Designing a minibinder against a scorpion GSK3B-interacting protein-like target

The surface in question is a helical stretch near the C-terminus of a GSK3B-interacting protein-like protein from Centruroides, where leucines and aromatic rings lie among polar and charged side chains. A 72-residue minibinder covers it with its first two helices and the loop between them.

The target sequence: MNNNSDQENGITWREEAESVISDVKFAVSGISISEILPLTERIVYLNIETKENRKMCLEMSPRGFRVVSESFDVIDPEHLQNTKYYETLYSLLDTHSPQYRQLFGNALVNKLSKLQC

The starting binder: SLFNEVKNEKVDIAQVLVQQVKPSPEVPRRAERFISEVKEAIELAKIDEEEALERLLEAAGEFIDFLLDLLQ

All structures and effects on binding here are computed, judged from how a predicted interface scores, and none is measured. Each mutant is built on the running best and compared with it, and substitutions always refer to the binder.

What does A14I/V18M do in the first helix? Predicted affinity falls. Originally, the binder's Val18 rests on the target's Leu108 and Leu112, and Ala14 grazes Leu112. The larger pair may crowd these leucines, but the mutant cannot be placed reliably, so that remains a guess.

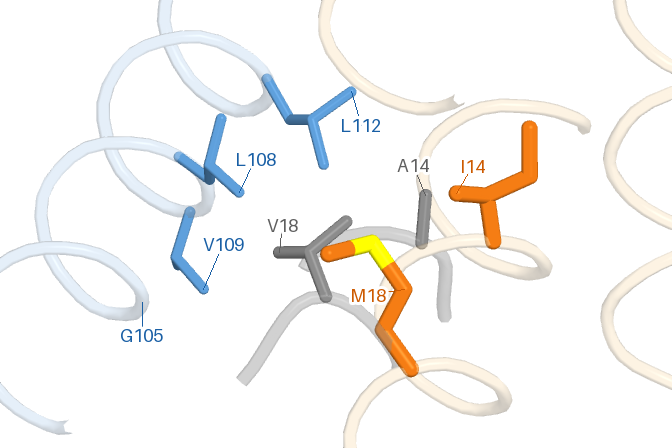
A14I/V18M near the target's Leu108 and Leu112, with old side chains in gray, new ones in orange and target residues in blue. The close-ups each come from a single predicted structure, whose polar contacts are dashed; the text counts only contacts that most of the models share.

How does K22E/V27I/P28I fare, in the loop and early second helix? Predicted binding is essentially unchanged, so the starting design stays. Both isoleucines lie against the target's Phe104, as their predecessors did. The binder's Lys22 leaned on the target's Arg101, whereas Glu22 sits near the like-charged Asp94, and binder Gln19 loses its hydrogen bond to target Asn106. Any gains and losses seem to cancel.

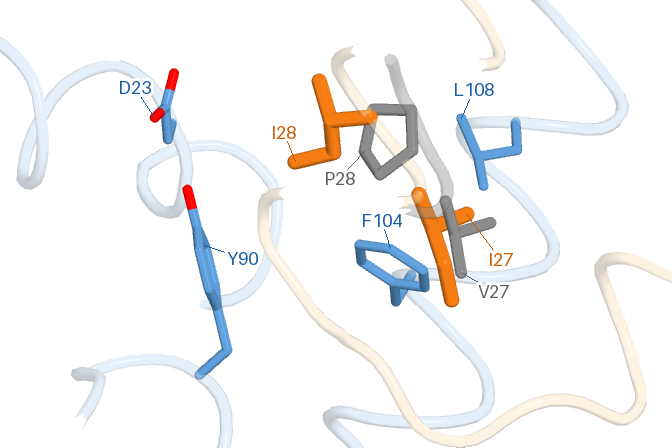
V27I and P28I with the target's Tyr90, Phe104 and Leu108.

What about P25E/E32V/K39V along the second helix? The modelled interaction gets weaker. Glu25 keeps the proline's contact with the target's Tyr90 but brings negative charge close to its Asp23. Val32 cannot form the glutamate's salt bridge to target Lys111, and Val39 hardly reaches Leu115, which the long lysine lay against. Any of these could contribute.

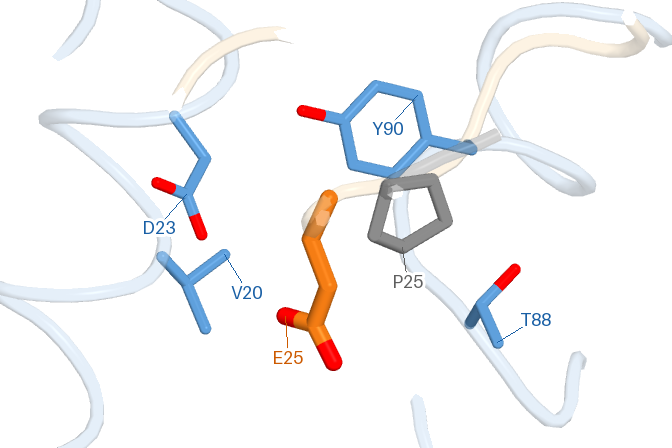
P25E beside the target's Asp23 and Tyr90.

What comes of Q15K/K22P/P28T? Predicted affinity rises, and this becomes the running best. Lys15 keeps the glutamine's packing on the target's Val109 and Leu112, and trades a hydrogen bond to the Val109 backbone for bonds to Ser113 and Gln116. Lysine plausibly suits a spot that needs a greasy stem and a polar tip. Pro22 and Thr28 touch the target only lightly, though binder Ala31 now meets target Leu108. The credit cannot be divided.

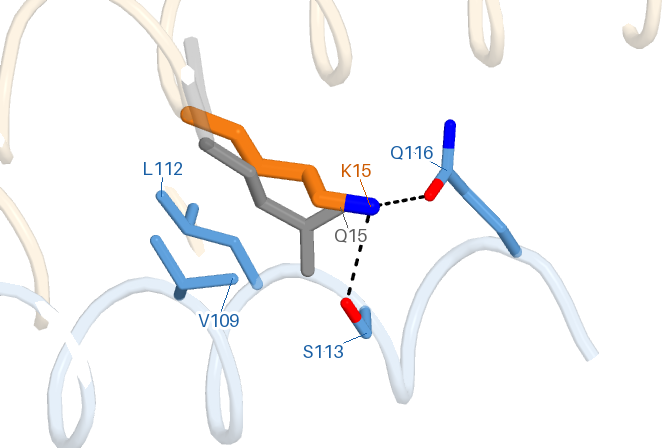
Q15K among the target's Val109, Leu112, Ser113 and Gln116.

How does the second helix take E32I/F34K/I42L? The predicted effect is strongly negative. Ile32 exchanges the salt bridge for packing on the target's Ala107, Leu108 and Lys111, while Lys34 gives up the phenylalanine's hold on Leu112. Position 42 stays marginal. The binder shifts, with its Val11 leaving target Leu115 and its Val18 leaving Leu112, which suggests that the hydrophobic center has been disturbed.

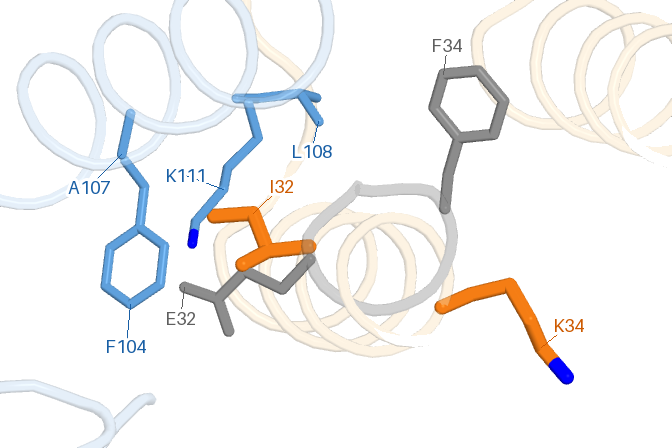
E32I and F34K near the target's Ala107, Leu108 and Lys111, with the old binder laid onto the new pose.

Where does Q19E/P23V/V27I lead? It is predicted to impair binding. The binder's Pro23 nestles among the target's Asp94, Tyr100, Arg101 and Phe104. Valine keeps the two rings and adds Tyr90, but loses Asp94 and Arg101. Glu19 retains only target Val109, dropping Gly105 and the hydrogen bond to Asn106, and Ile27 slips off Phe104. A looser fit around the loop is a likely cause.

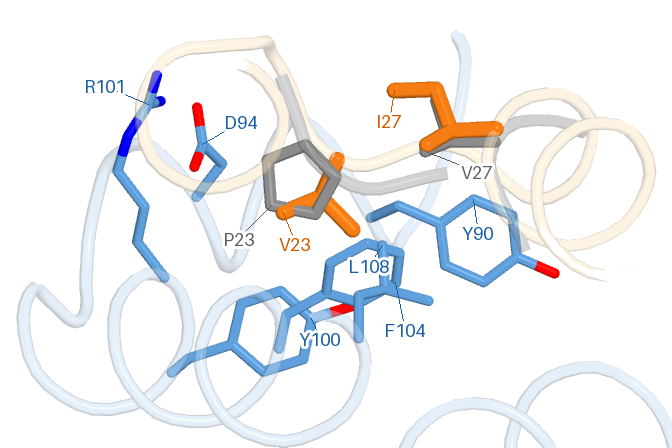
P23V and V27I with the target's Tyr90, Asp94, Tyr100, Arg101 and Phe104.

And P23M/P25Q, where the loop meets the second helix? This pair is computed to be unfavorable. Met23 makes a backbone hydrogen bond to the target's Tyr100, but of the proline's packing partners it keeps only Phe104. Gln25 moves from the target's Tyr90 to its Phe26. Removing two prolines may also make this turn floppier.

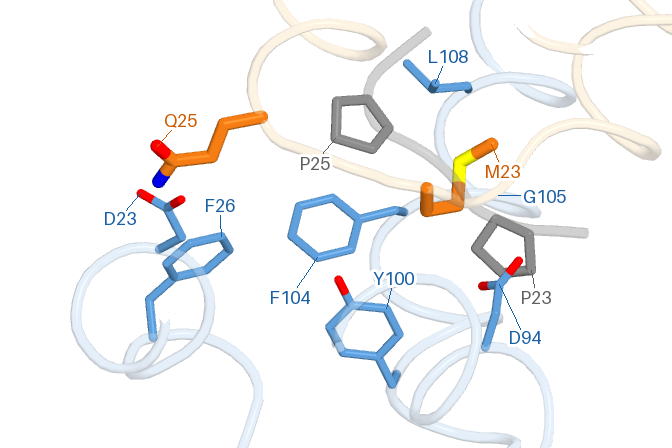
P23M and P25Q with the target's Phe26, Asp94, Tyr100 and Phe104.

What is the effect of Q20E/E32D, one in each helix? The modelled interaction gets stronger, and both are carried forward. Where Gln20 only brushed the target's Arg101, Glu20 makes a backbone hydrogen bond to it, and an acid may be welcome near that positive side chain. Asp32 preserves the salt bridge to target Lys111 with a shorter, less flexible arm. Either could account for the gain.

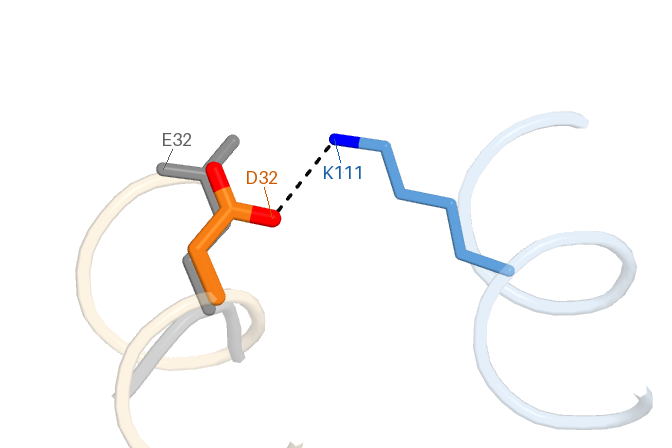
E32D beside the target's Lys111.

What happens with P23H/D32N/I35L? Predicted affinity drops. His23 lies against the target's Tyr90 and Phe104 and makes a backbone hydrogen bond to Asp94, but no longer packs on Tyr100 or Arg101. Neutral Asn32 reduces the salt bridge with target Lys111 to a hydrogen bond. Leu35 keeps the isoleucine's partners, the target's Lys111, Leu112 and Leu115, so the other two substitutions are the likelier causes.

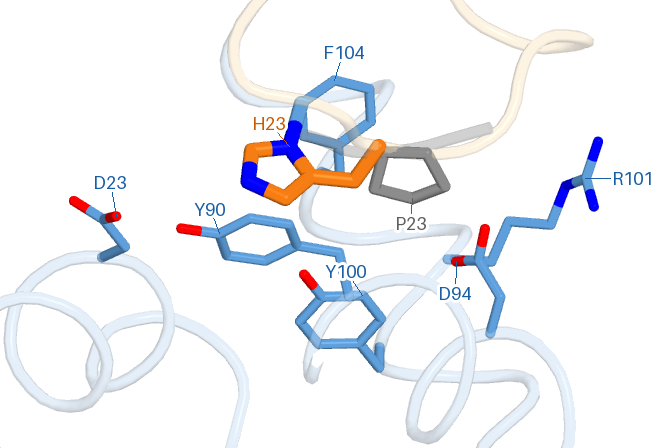
P23H among the target's Tyr90, Asp94, Tyr100, Arg101 and Phe104.

How about S24E/E43K, in the loop and second helix? The predicted effect is positive, making this the running best. Glu24 skims the target's Tyr90 and Phe104 just as serine did, and position 43 has no lasting contact either way. Nearby, binder Pro23 gains a backbone hydrogen bond to target Tyr100, while binder Ala31 leaves Leu108. The loop may sit better, but the substituted residues' own contacts do not explain the result.

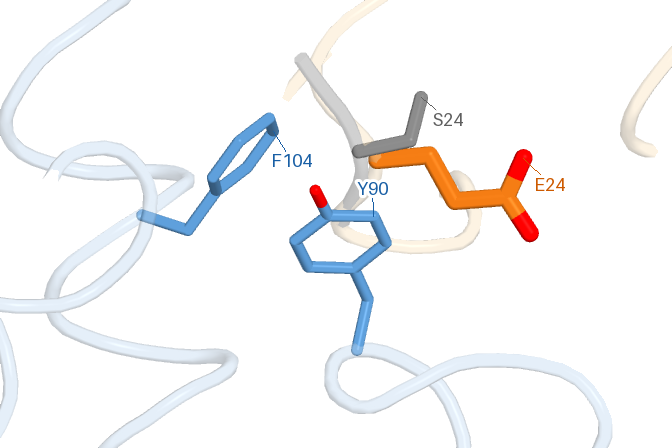
S24E near the target's Tyr90 and Phe104.

What does K15V/P22D bring? It is predicted to weaken binding. Val15 still covers the target's Val109 and Leu112 but has no polar tip for Ser113 and Gln116. Asp22, replacing a proline with little contact, forms a salt bridge to target Arg101 yet also approaches the like-charged Asp94, and binder Glu20 loses its backbone bond to Arg101. The new ion pair apparently cannot cover these costs.

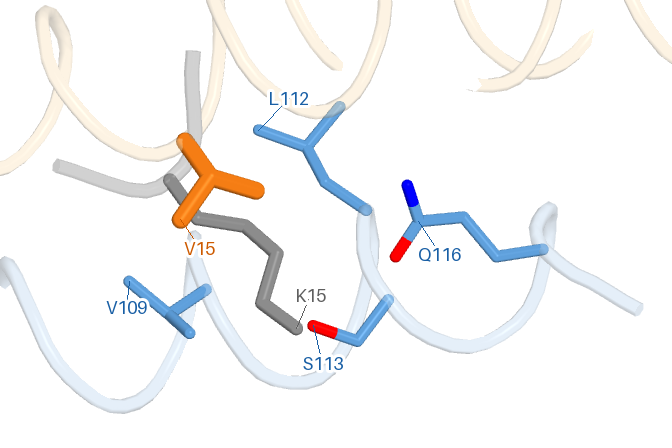
K15V with the target's Val109, Leu112, Ser113 and Gln116.

How does the loop respond to V21S/P23A/E24F? Predicted affinity falls sharply. Small Ala23 holds on to the target's Tyr100 and Phe104 but lets go of Asp94 and Arg101. There are additions: Ser21 makes a backbone hydrogen bond to target Arg101, Phe24 meets Ser91, and binder Gln19 bonds to Asn106. Evidently new contacts need not mean a better fit, perhaps because the proline's shape matters more.

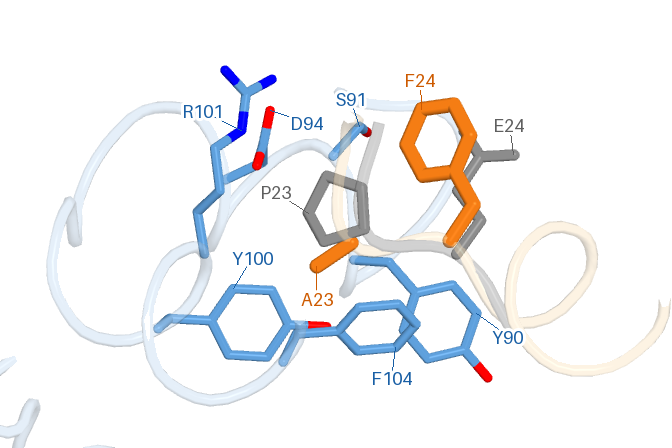
P23A and E24F with the target's Ser91, Asp94, Tyr100, Arg101 and Phe104.

What follows from V18I/Q19E/V21Y, around the end of the first helix? The modelled interaction gets much weaker. Ile18 touches the same target leucines as valine, Leu108 and Leu112. Glu19 loosens the glutamine's contact with target Val109, and Tyr21, like Val21, only grazes Arg101. These modest changes do not explain so large a loss.

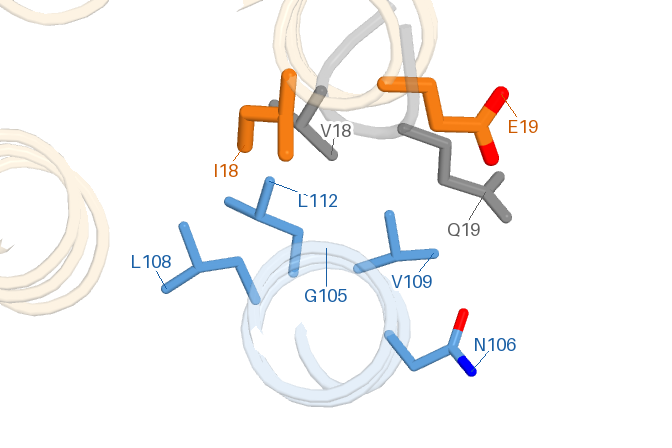
V18I and Q19E facing the target's Leu108, Val109 and Leu112.

What of P23Y/K39I/I42N? The combination is computed to be highly unfavorable. Tyr23 joins the target's aromatic Tyr90, Tyr100 and Phe104, but loses the proline's packing on Asp94 and Arg101 and its backbone bond to Tyr100. Ile39 largely withdraws from target Leu115. Position 42 makes no stable contact before or after, though a polar asparagine there could unsettle the binder's own helix.

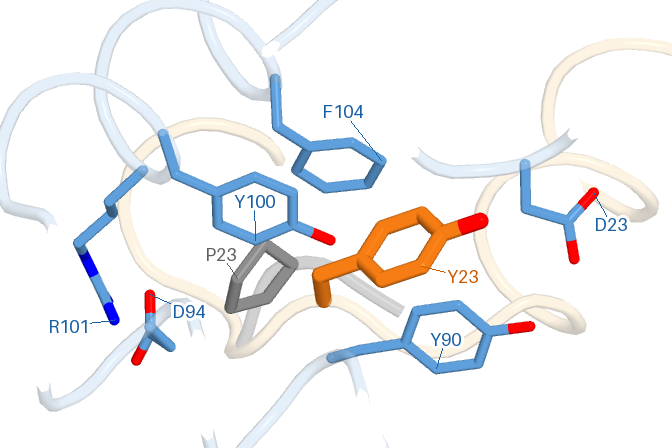
P23Y among the target's Tyr90, Asp94, Tyr100, Arg101 and Phe104.

What does D12E/S36E/D69E do, spread over all three helices? Predicted affinity holds about level, and the running best stays. Glu12 keeps the aspartate's hydrogen bond to the target's Gln116, so either acid seems to serve. Positions 36 and 69 remain out of steady contact. Binder Lys39 comes off target Leu115 with no evident net cost.

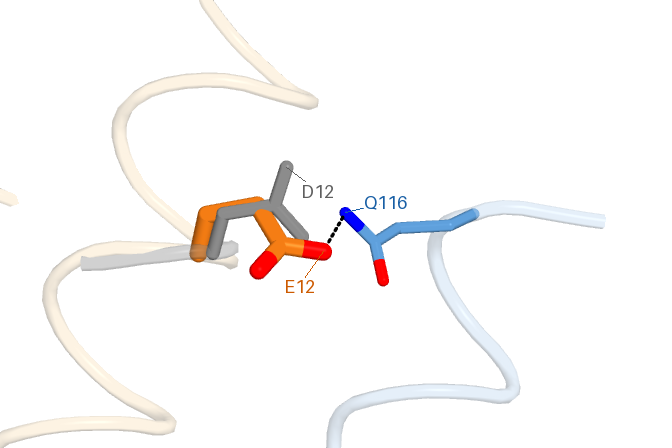
D12E beside the target's Gln116.

And E24S/D32E/I47E, which restores two starting residues alongside a new one? The predicted effect is negative. Ser24 remains peripheral, Glu32 still pairs with the target's Lys111, and position 47 stays off the interface. Binder Pro23 loses its backbone bond to target Tyr100, which fits the idea that Glu24 helps position the loop, although Glu47 might also destabilize the binder.

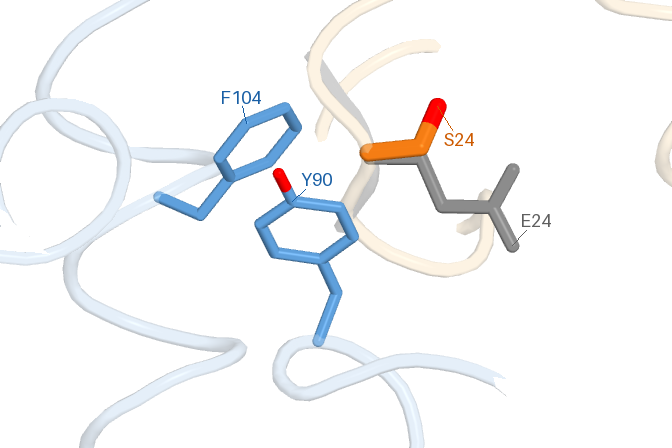
E24S near the target's Tyr90 and Phe104.

The best design overall combines Q15K/K22P/P28T, Q20E/E32D and S24E/E43K. Its predicted binding is far better than the starting design's, and its interface is modelled with confidence.

The final binder: SLFNEVKNEKVDIAKVLVQEVPPEPEVTRRADRFISEVKEAIKLAKIDEEEALERLLEAAGEFIDFLLDLLQ

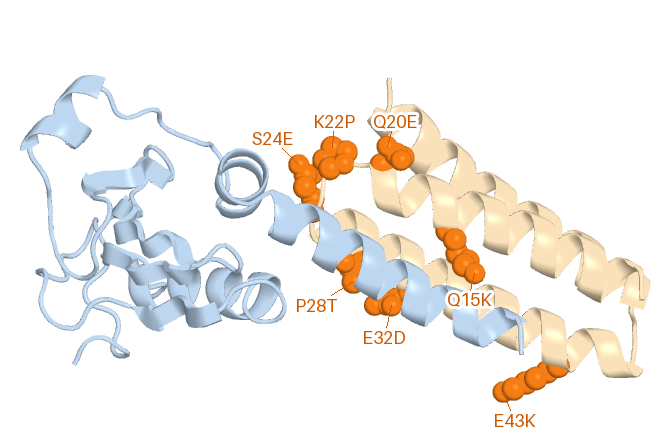
The final complex, with the target in pale blue, the binder in pale orange and side chains that differ from the start as orange spheres.

Because substitutions came in groups, the preference at any one position is an inference. The predictions favor hydrophobic cover for the target's Leu108, Leu112 and Leu115, supplied mainly by the binder's Val11, Val18, Phe34, Ile35 and Val38. Around that center, they favor a long hydrogen-bond donor such as Lys15 reaching the target's Ser113 and Gln116, an acid at binder position 12 for Gln116, and another at 32, possibly best as aspartate, for Lys111. Glutamates at binder positions 20 and 24 accompany better predicted binding and backbone bonds to the target's Arg101 and Tyr100.

The most consistent preference is for the binder's Pro23 against the target's Asp94, Tyr100, Arg101 and Phe104, since every mutant replacing it has lower predicted affinity. The predictions also lean toward keeping binder Pro25 on target Tyr90 and binder Gln19 on target Val109. They give no encouragement to extra bulk at binder positions 14 and 18, charge at 34, a neutral residue at 32, or acids at 22 and 25, where the target's own aspartates lie close.